# Minibinder mutants against an Actinomycetes SH3 domain protein

The target is the histone acetyltransferase Rv0428c-like SH3 domain-containing protein from Actinomycetes, possibly one domain of it: MSEPADRPTPAQLLRSVPLGTRIVARYRTAGGFTDALGYLRRREPDICHVETRKGVVAVPLADVVAAKPVPEPPPRRPARSPDSAVPPGA

The starting binder has 85 residues: SSEEEREELRLFINQALAMLRGESEAMADMIINAYAKEIIDYGGFSKKAVKRIFKDYVRKKPEARETAKQFARKLGVGPEFLDQQ

Structure prediction before any mutation:
Amino acid sequence: MSEPADRPTPAQLLRSVPLGTRIVARYRTAGGFTDALGYLRRREPDICHVETRKGVVAVPLADVVAAKPVPEPPPRRPARSPDSAVPPGA
Amino acid sequence: SSEEEREELRLFINQALAMLRGESEAMADMIINAYAKEIIDYGGFSKKAVKRIFKDYVRKKPEARETAKQFARKLGVGPEFLDQQ
């Protein structure tokens, strides 16, 4: 009766992983489903905050239909010039 | 440089394809959508480079062909280049 791997529900996953874990999550919005890929930065009882490339999104845990931890992005050359833009931190 | 951008693209796509192994259809769809969106938002990717990256991966791991085709479609690259000869 047990499944091969005991996969947590999406909400259980997002409540349990350490802050700073990179995740992908699919959640319900007014316009349908939206995916967020980024770092779990802050967690409230019913909401988690995911830092994506385009900014931090607030994700209501009740609306999450799928979630998974993902590997760190591959190494990349810093965006650097003589006037230097600071790369996003981890 | 364009060489470094192609290497970043290759690593990014390979990471996504490796993650898709053994995933349900729903999880695969989510992962593909999220990674494709990131690649598209980066902009400037070469469709030729994408095709080469997928071909190289599927050559080494033929079991990934169907998920690679799904990913290629999401990137706007016709997947028929991955059909068997």

The site combines a strand surface, including target V24, R26, L37 and K68, with a proline-rich loop running from target V70 to R77. Binder helix 1 follows the loop. Helix 2 covers the strands, and its acidic side chains pair with target R26, R53 and K54.

All structures and outcomes here are computed, and none is measured. Each mutant is built on and compared with the parent sequence, the best design up to that point. Residues belong to the binder unless marked as the target's.

## 1. M30F + Y42D

M30F + Y42D: a much worse binder, by prediction. In the parent sequence, M30 nestles against target V24, A25, R26, A66 and A67, while Y42 only grazes target R53 and R76. A rigid ring may fit poorly where flexible methionine sits, but the mutant has no reliable pose to show this.

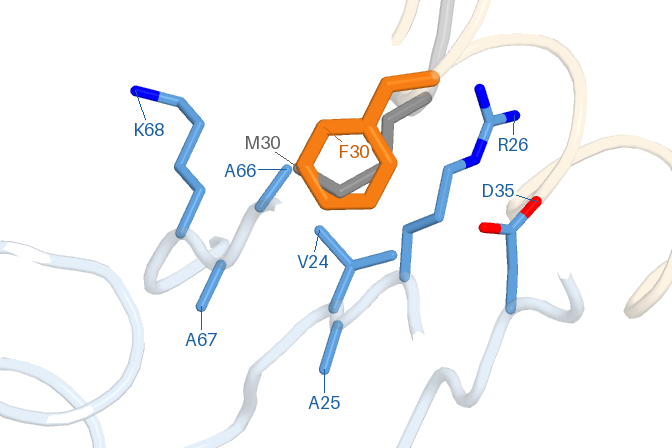
M30F beside target V24, R26 and A66, with the old side chain gray, the new one orange and target residues blue. Here and below, any dashes link polar atoms that lie close in one sampled model; a bond that most other predictions lack is treated as absent in the text.

## 2. Q15V + E23W + M30Y

With Q15V + E23W + M30Y, the binder is predicted to bind far less avidly. Its placement is uncertain. Valine cannot reproduce the Q15 hydrogen bond to the target E72 backbone, tryptophan cannot replace the E23 salt bridge to target K68, and position 30 again carries a ring. Any of these could contribute.

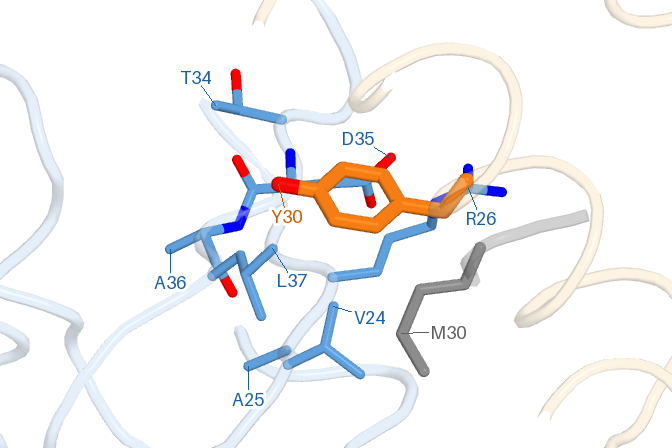
M30Y near target V24, R26 and D35, with the mutant laid onto the earlier design's pose.

## 3. E4Y + A34H

The computed outcome for E4Y + A34H, against the parent sequence, is a large loss. No dependable complex emerges. Tyrosine lacks the charge that pairs E4 with target R77, and histidine may be too bulky where little A34 meets target L37.

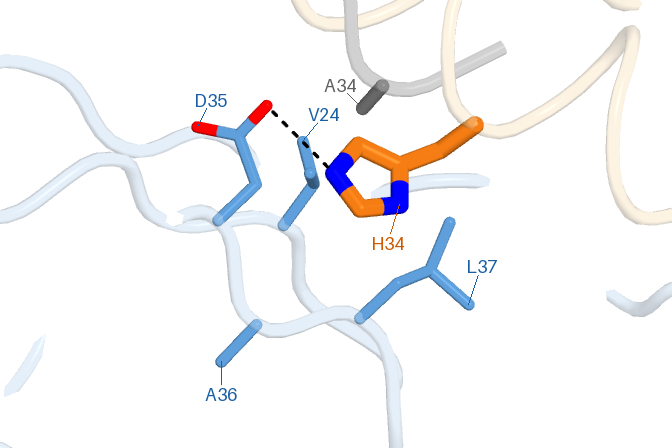
A34H with target V24, D35 and L37.

## 4. Q15Y + N33Y

After Q15Y + N33Y, the modelled binder holds on much more loosely than the parent sequence does. Its position is unresolved. Q15 normally rests on target P71 and bonds to the loop backbone, whereas N33 only brushes target R26 and D35. Lost bonding or crowding by either ring is plausible.

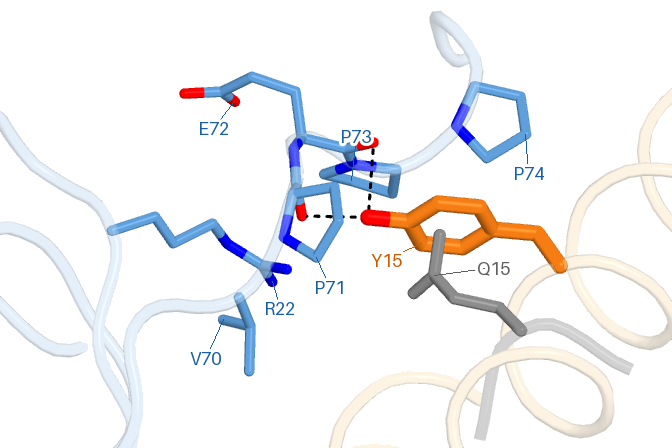
Q15Y among target R22, P71 and E72.

## 5. M27H + N33Q

If the binder acquires M27H + N33Q, the complex is expected to be less stable. M27 lies against target K68, but H27 only skims target R7 and A66. Q33 remains as peripheral as N33, so lost packing at position 27 is the likelier cause.

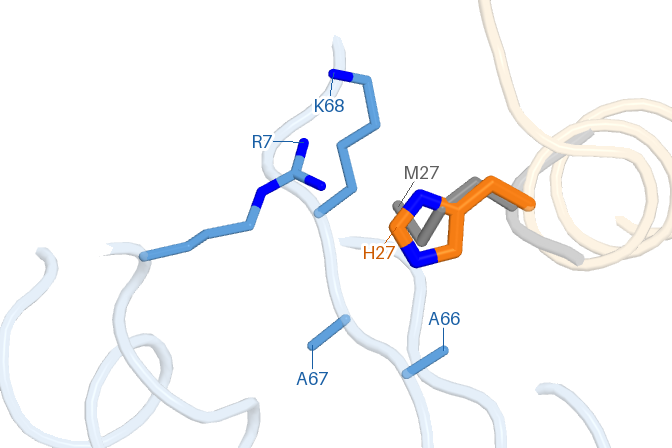
M27H near target R7, A66 and K68.

## 6. F12Y + Q15L + N33K

Predicted consequence of F12Y + Q15L + N33K: weakened binding. Y12 keeps its contact with target P74, reaches target P73 and, along with Y35, gains a hydrogen bond to target R22. However, L15 loses the backbone hydrogen bond, and K33 brings positive charge close to target R26. These costs may outweigh the gains.

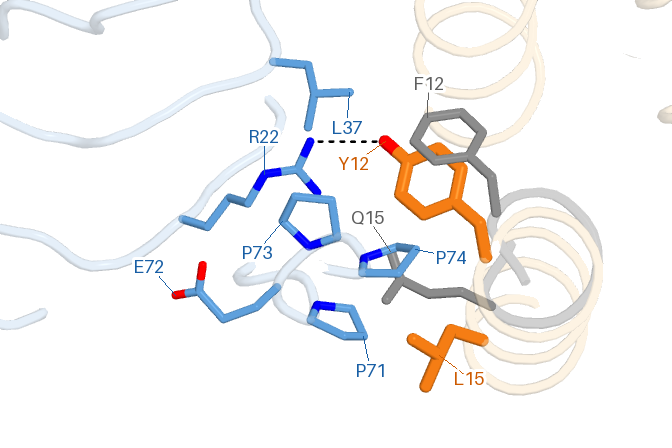
F12Y and Q15L with target R22 and P71 through P74.

## 7. Q15W + E23W + Y35E

Q15W + E23W + Y35E: a far poorer binder in the prediction. Without a trustworthy pose, the reasons are inferred. The tryptophans replace polar partners of target E72 and K68, and E35 puts a charge where tyrosine covers hydrophobic target L37.

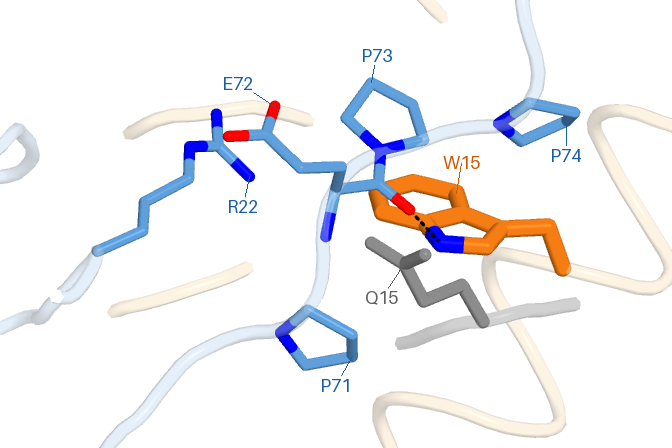
Q15W beside target R22, P71 and E72.

## 8. D29P + N33H

With D29P + N33H, the binder is expected to bind less avidly. H33 gains a hydrogen bond to target D35, but P29 gives up the salt bridge to target R26. Proline also lacks a backbone NH and may disturb helix 2.

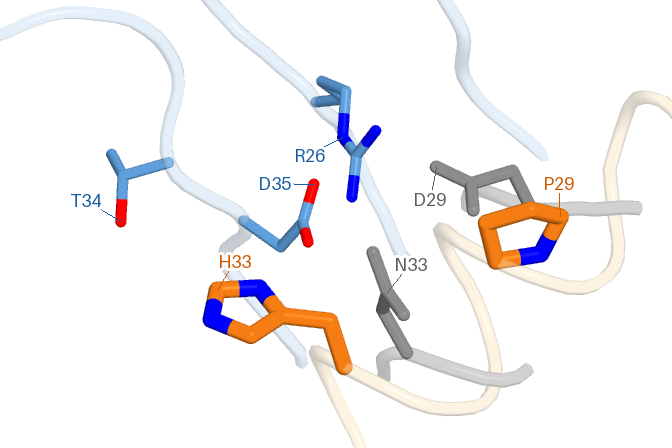
D29P and N33H facing target R26, T34 and D35.

## 9. F12Y + Y42E

Relative to the parent sequence, the predicted outcome for F12Y + Y42E is a large gain. The ring at position 12 shifts from target P74 to P73, and both Y12 and Y35 now hydrogen-bond to target R22. E42 turns a marginal contact into a salt bridge with target R53. Both mutations seem suited to this arginine-rich surface, though neither is tested alone. This mutant becomes the parent sequence.

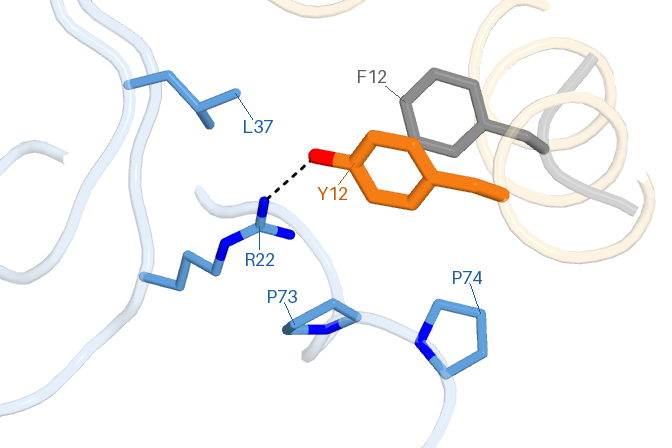
F12Y with target R22, P73 and P74.

## 10. E8K + M19D + E38F

After E8K + M19D + E38F, the binder is predicted to grip far more loosely than the parent sequence. K8 loses the salt bridge to target R76, and F38 loses the one to target R22. D19 abandons methionine's packing on target K68, V70 and P71, a patch that probably favors a nonpolar partner. The binder shifts, and Y12 and Q15 lose their hydrogen bonds.

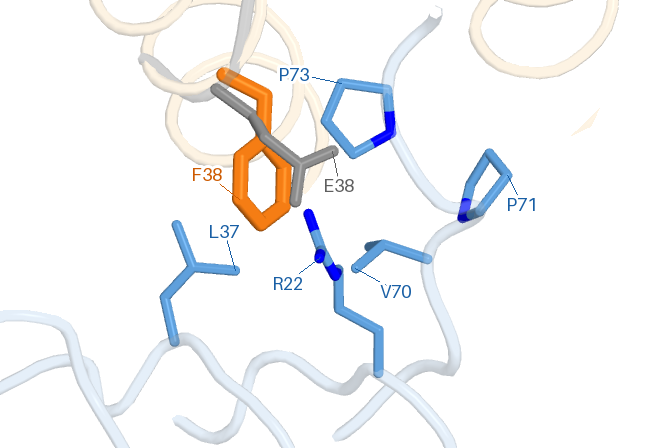
E38F near target R22, L37 and P73, with the old binder laid onto the new pose.

## 11. L11V + Y12T

Given L11V + Y12T, the modelled complex is about as stable as before. V11 still meets target P74, but T12 hardly reaches the loop, and positions 12, 35 and 38 lose their links to target R22. E38 pairs with target R53 instead, which may compensate. The tyrosine appears dispensable here, and the parent sequence stays unchanged.

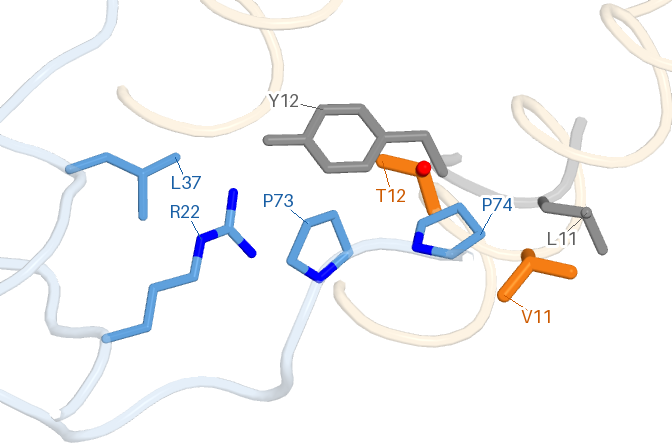
L11V and Y12T beside target R22, P73 and P74.

## 12. E4S + E8V + M19K

Computed consequence of E4S + E8V + M19K: greatly weakened binding. The binder cannot be placed with confidence. It sheds acidic groups near target R76 and R77 and adds a lysine near target K68, so a poorer charge match is a reasonable explanation.

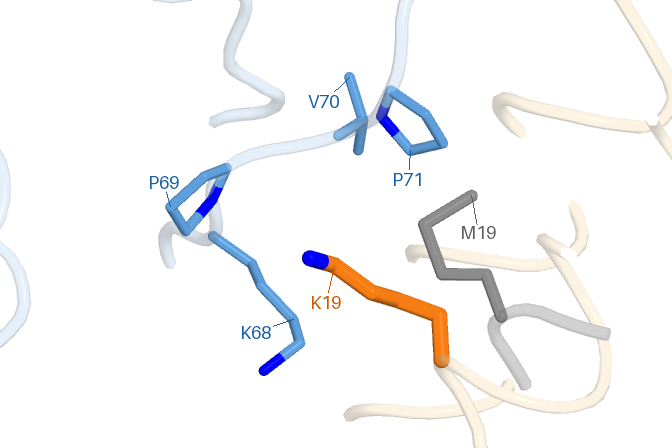
M19K with target K68, V70 and P71.

## 13. E8Q + M19L

E8Q + M19L: a better binder, as modelled. Q8 trades the salt bridge with target R76 for a hydrogen bond to the target P74 backbone. L19 keeps the hydrophobic contact with target V70 and P71, and Q15 gains a hydrogen bond to target R22. Position 8 apparently need not be acidic. Both mutations are carried forward.

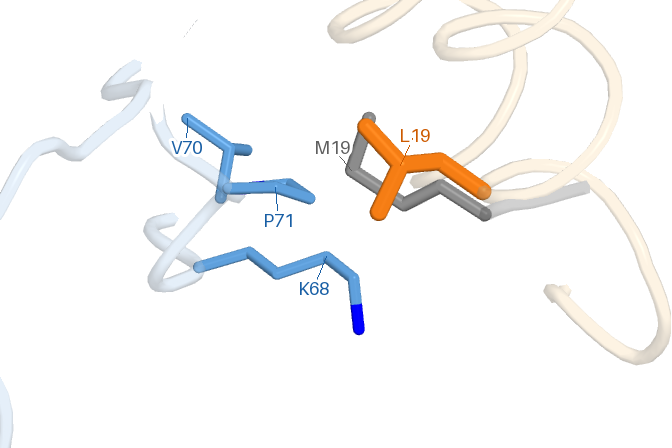
M19L against target K68, V70 and P71.

## 14. E4D + Q8Y + K61H

With E4D + Q8Y + K61H, the binder is predicted to bind more avidly. Y8 exchanges the backbone hydrogen bond for packing along target P74, P75 and R76, and E42 gains a salt bridge to target R76. Aromatic rings suit proline surfaces, so Y8 is a plausible contributor, though it is not isolated. D4 only grazes target R77, and loop position 61 has no lasting target contact before or after. All three mutations join the parent sequence.

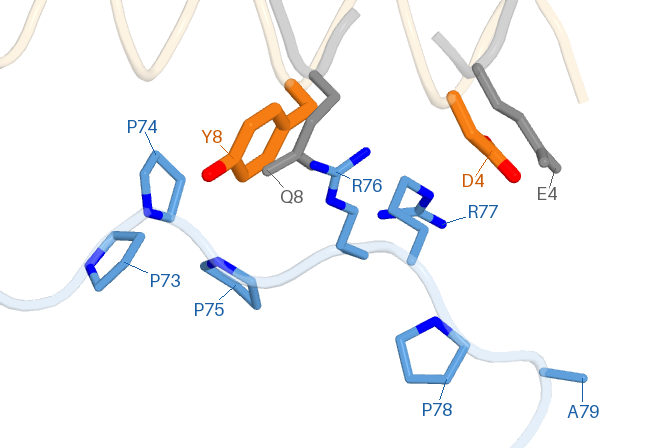
Q8Y and E4D along target P73 through A79.

## 15. L11W + I31W + E38S

Compared with the parent sequence, L11W + I31W + E38S gives a large computed loss in binding. No convincing pose results. The tryptophans may overfill the places where L11 meets target P74 and I31 meets target K68, while serine cannot keep the E38 salt bridge to target R22.

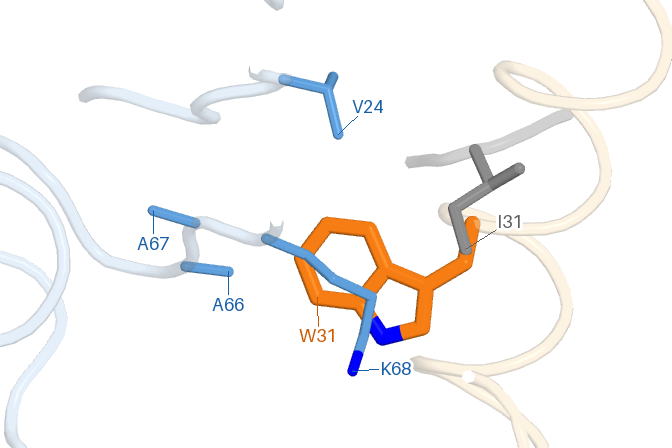
I31W near target V24, A66 and K68.

## 16. L11G + M30G

After L11G + M30G, the binder is expected to hold on about as tightly as the parent sequence. The glycines make little contact, and the D29 salt bridge, I31 packing and Y35 hydrogen bond also disappear. M27 settles onto target V24 and A66, perhaps standing in for M30, and L19 reaches target K68. The contacts only partly explain this tolerance. Neither mutation is kept.

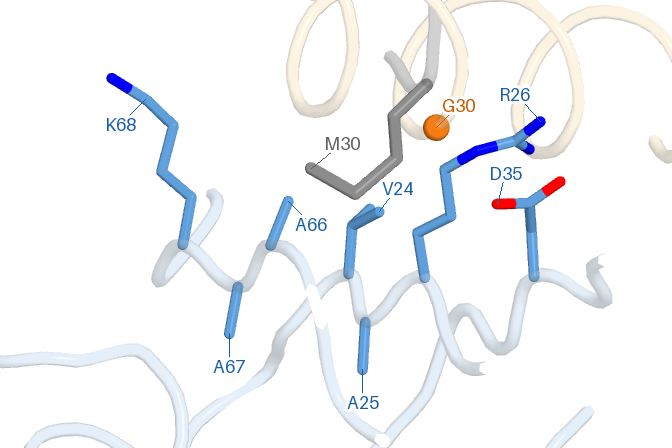
M30G over target V24, R26 and A66.

## 17. D29E + M30Q

Once the binder acquires D29E + M30Q, the predicted complex is much less stable. E29 preserves the salt bridge to target R26. Q30 hydrogen-bonds to the target V24 backbone but loses packing on target A25 and A67. Burying a polar amide may cost more than leaving a gap that M27 can fill, although an effect of D29E cannot be excluded.

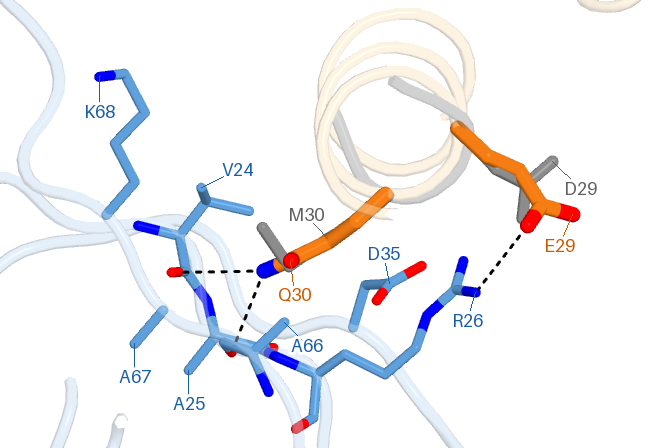
M30Q and D29E with target V24, R26 and A66.

## 18. D29N + K37T

Expected consequence of D29N + K37T: preserved binding. N29 replaces the salt bridge to target R26 with a hydrogen bond, and M30 slips off target A67. T37 removes a positive charge near target K54, which may offset those changes. The parent sequence is retained.

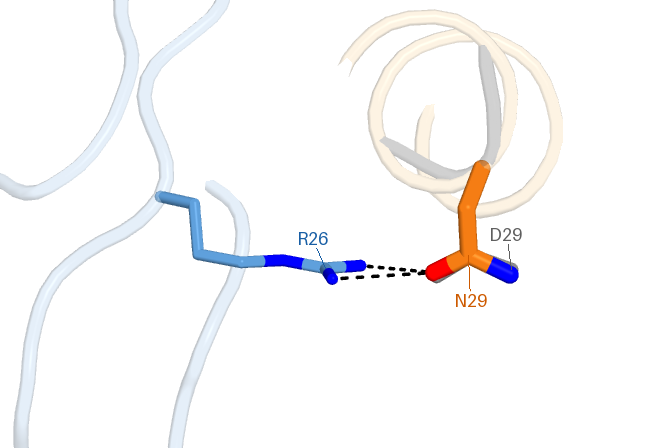
D29N beside target R26.

## Final design

The best design is mutant 14: SSEDEREYLRLYINQALALLRGESEAMADMIINAYAKEIIDEGGFSKKAVKRIFKDYVRKHPEARETAKQFARKLGVGPEFLDQQ

It differs from the start by E4D + E8Y + F12Y + M19L + Y42E + K61H. It is predicted to bind far better, with a confidently modelled interface.

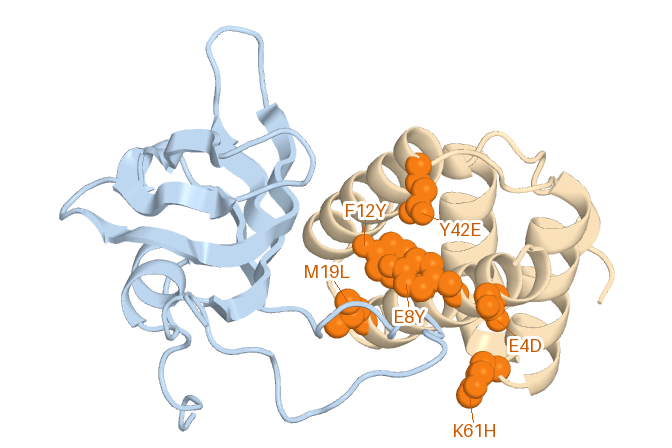
The final complex, with the target pale blue, the binder pale orange and side chains that differ from the start as orange spheres.

## What the target wants

Mutations always come in groups here, so preferences at single positions are inferences. Along the target's proline-rich loop, the predictions favor tyrosine at binder position 8, glutamine at 15 to bond with the backbone, and a nonpolar side chain such as leucine at 19. Y12 links to target R22, but smaller residues at 11 and 12 are tolerated.

Over the strands, they favor the hydrophobic face formed by M27, M30, I31, A34 and Y35. Around it, acidic E23, D29, E38, D41 and E42 meet target K68, R26, R22, K54 and R76, respectively. A neutral hydrogen-bonding residue can also serve at 29, at least alongside K37T.

The predictions disfavor combinations that put rings or glutamine at 30, extra bulk at 31 or 34, charge at 19 or 35, or proline at 29. They also argue against replacing Q15 or E38, and against adding lysines beside the target's basic residues.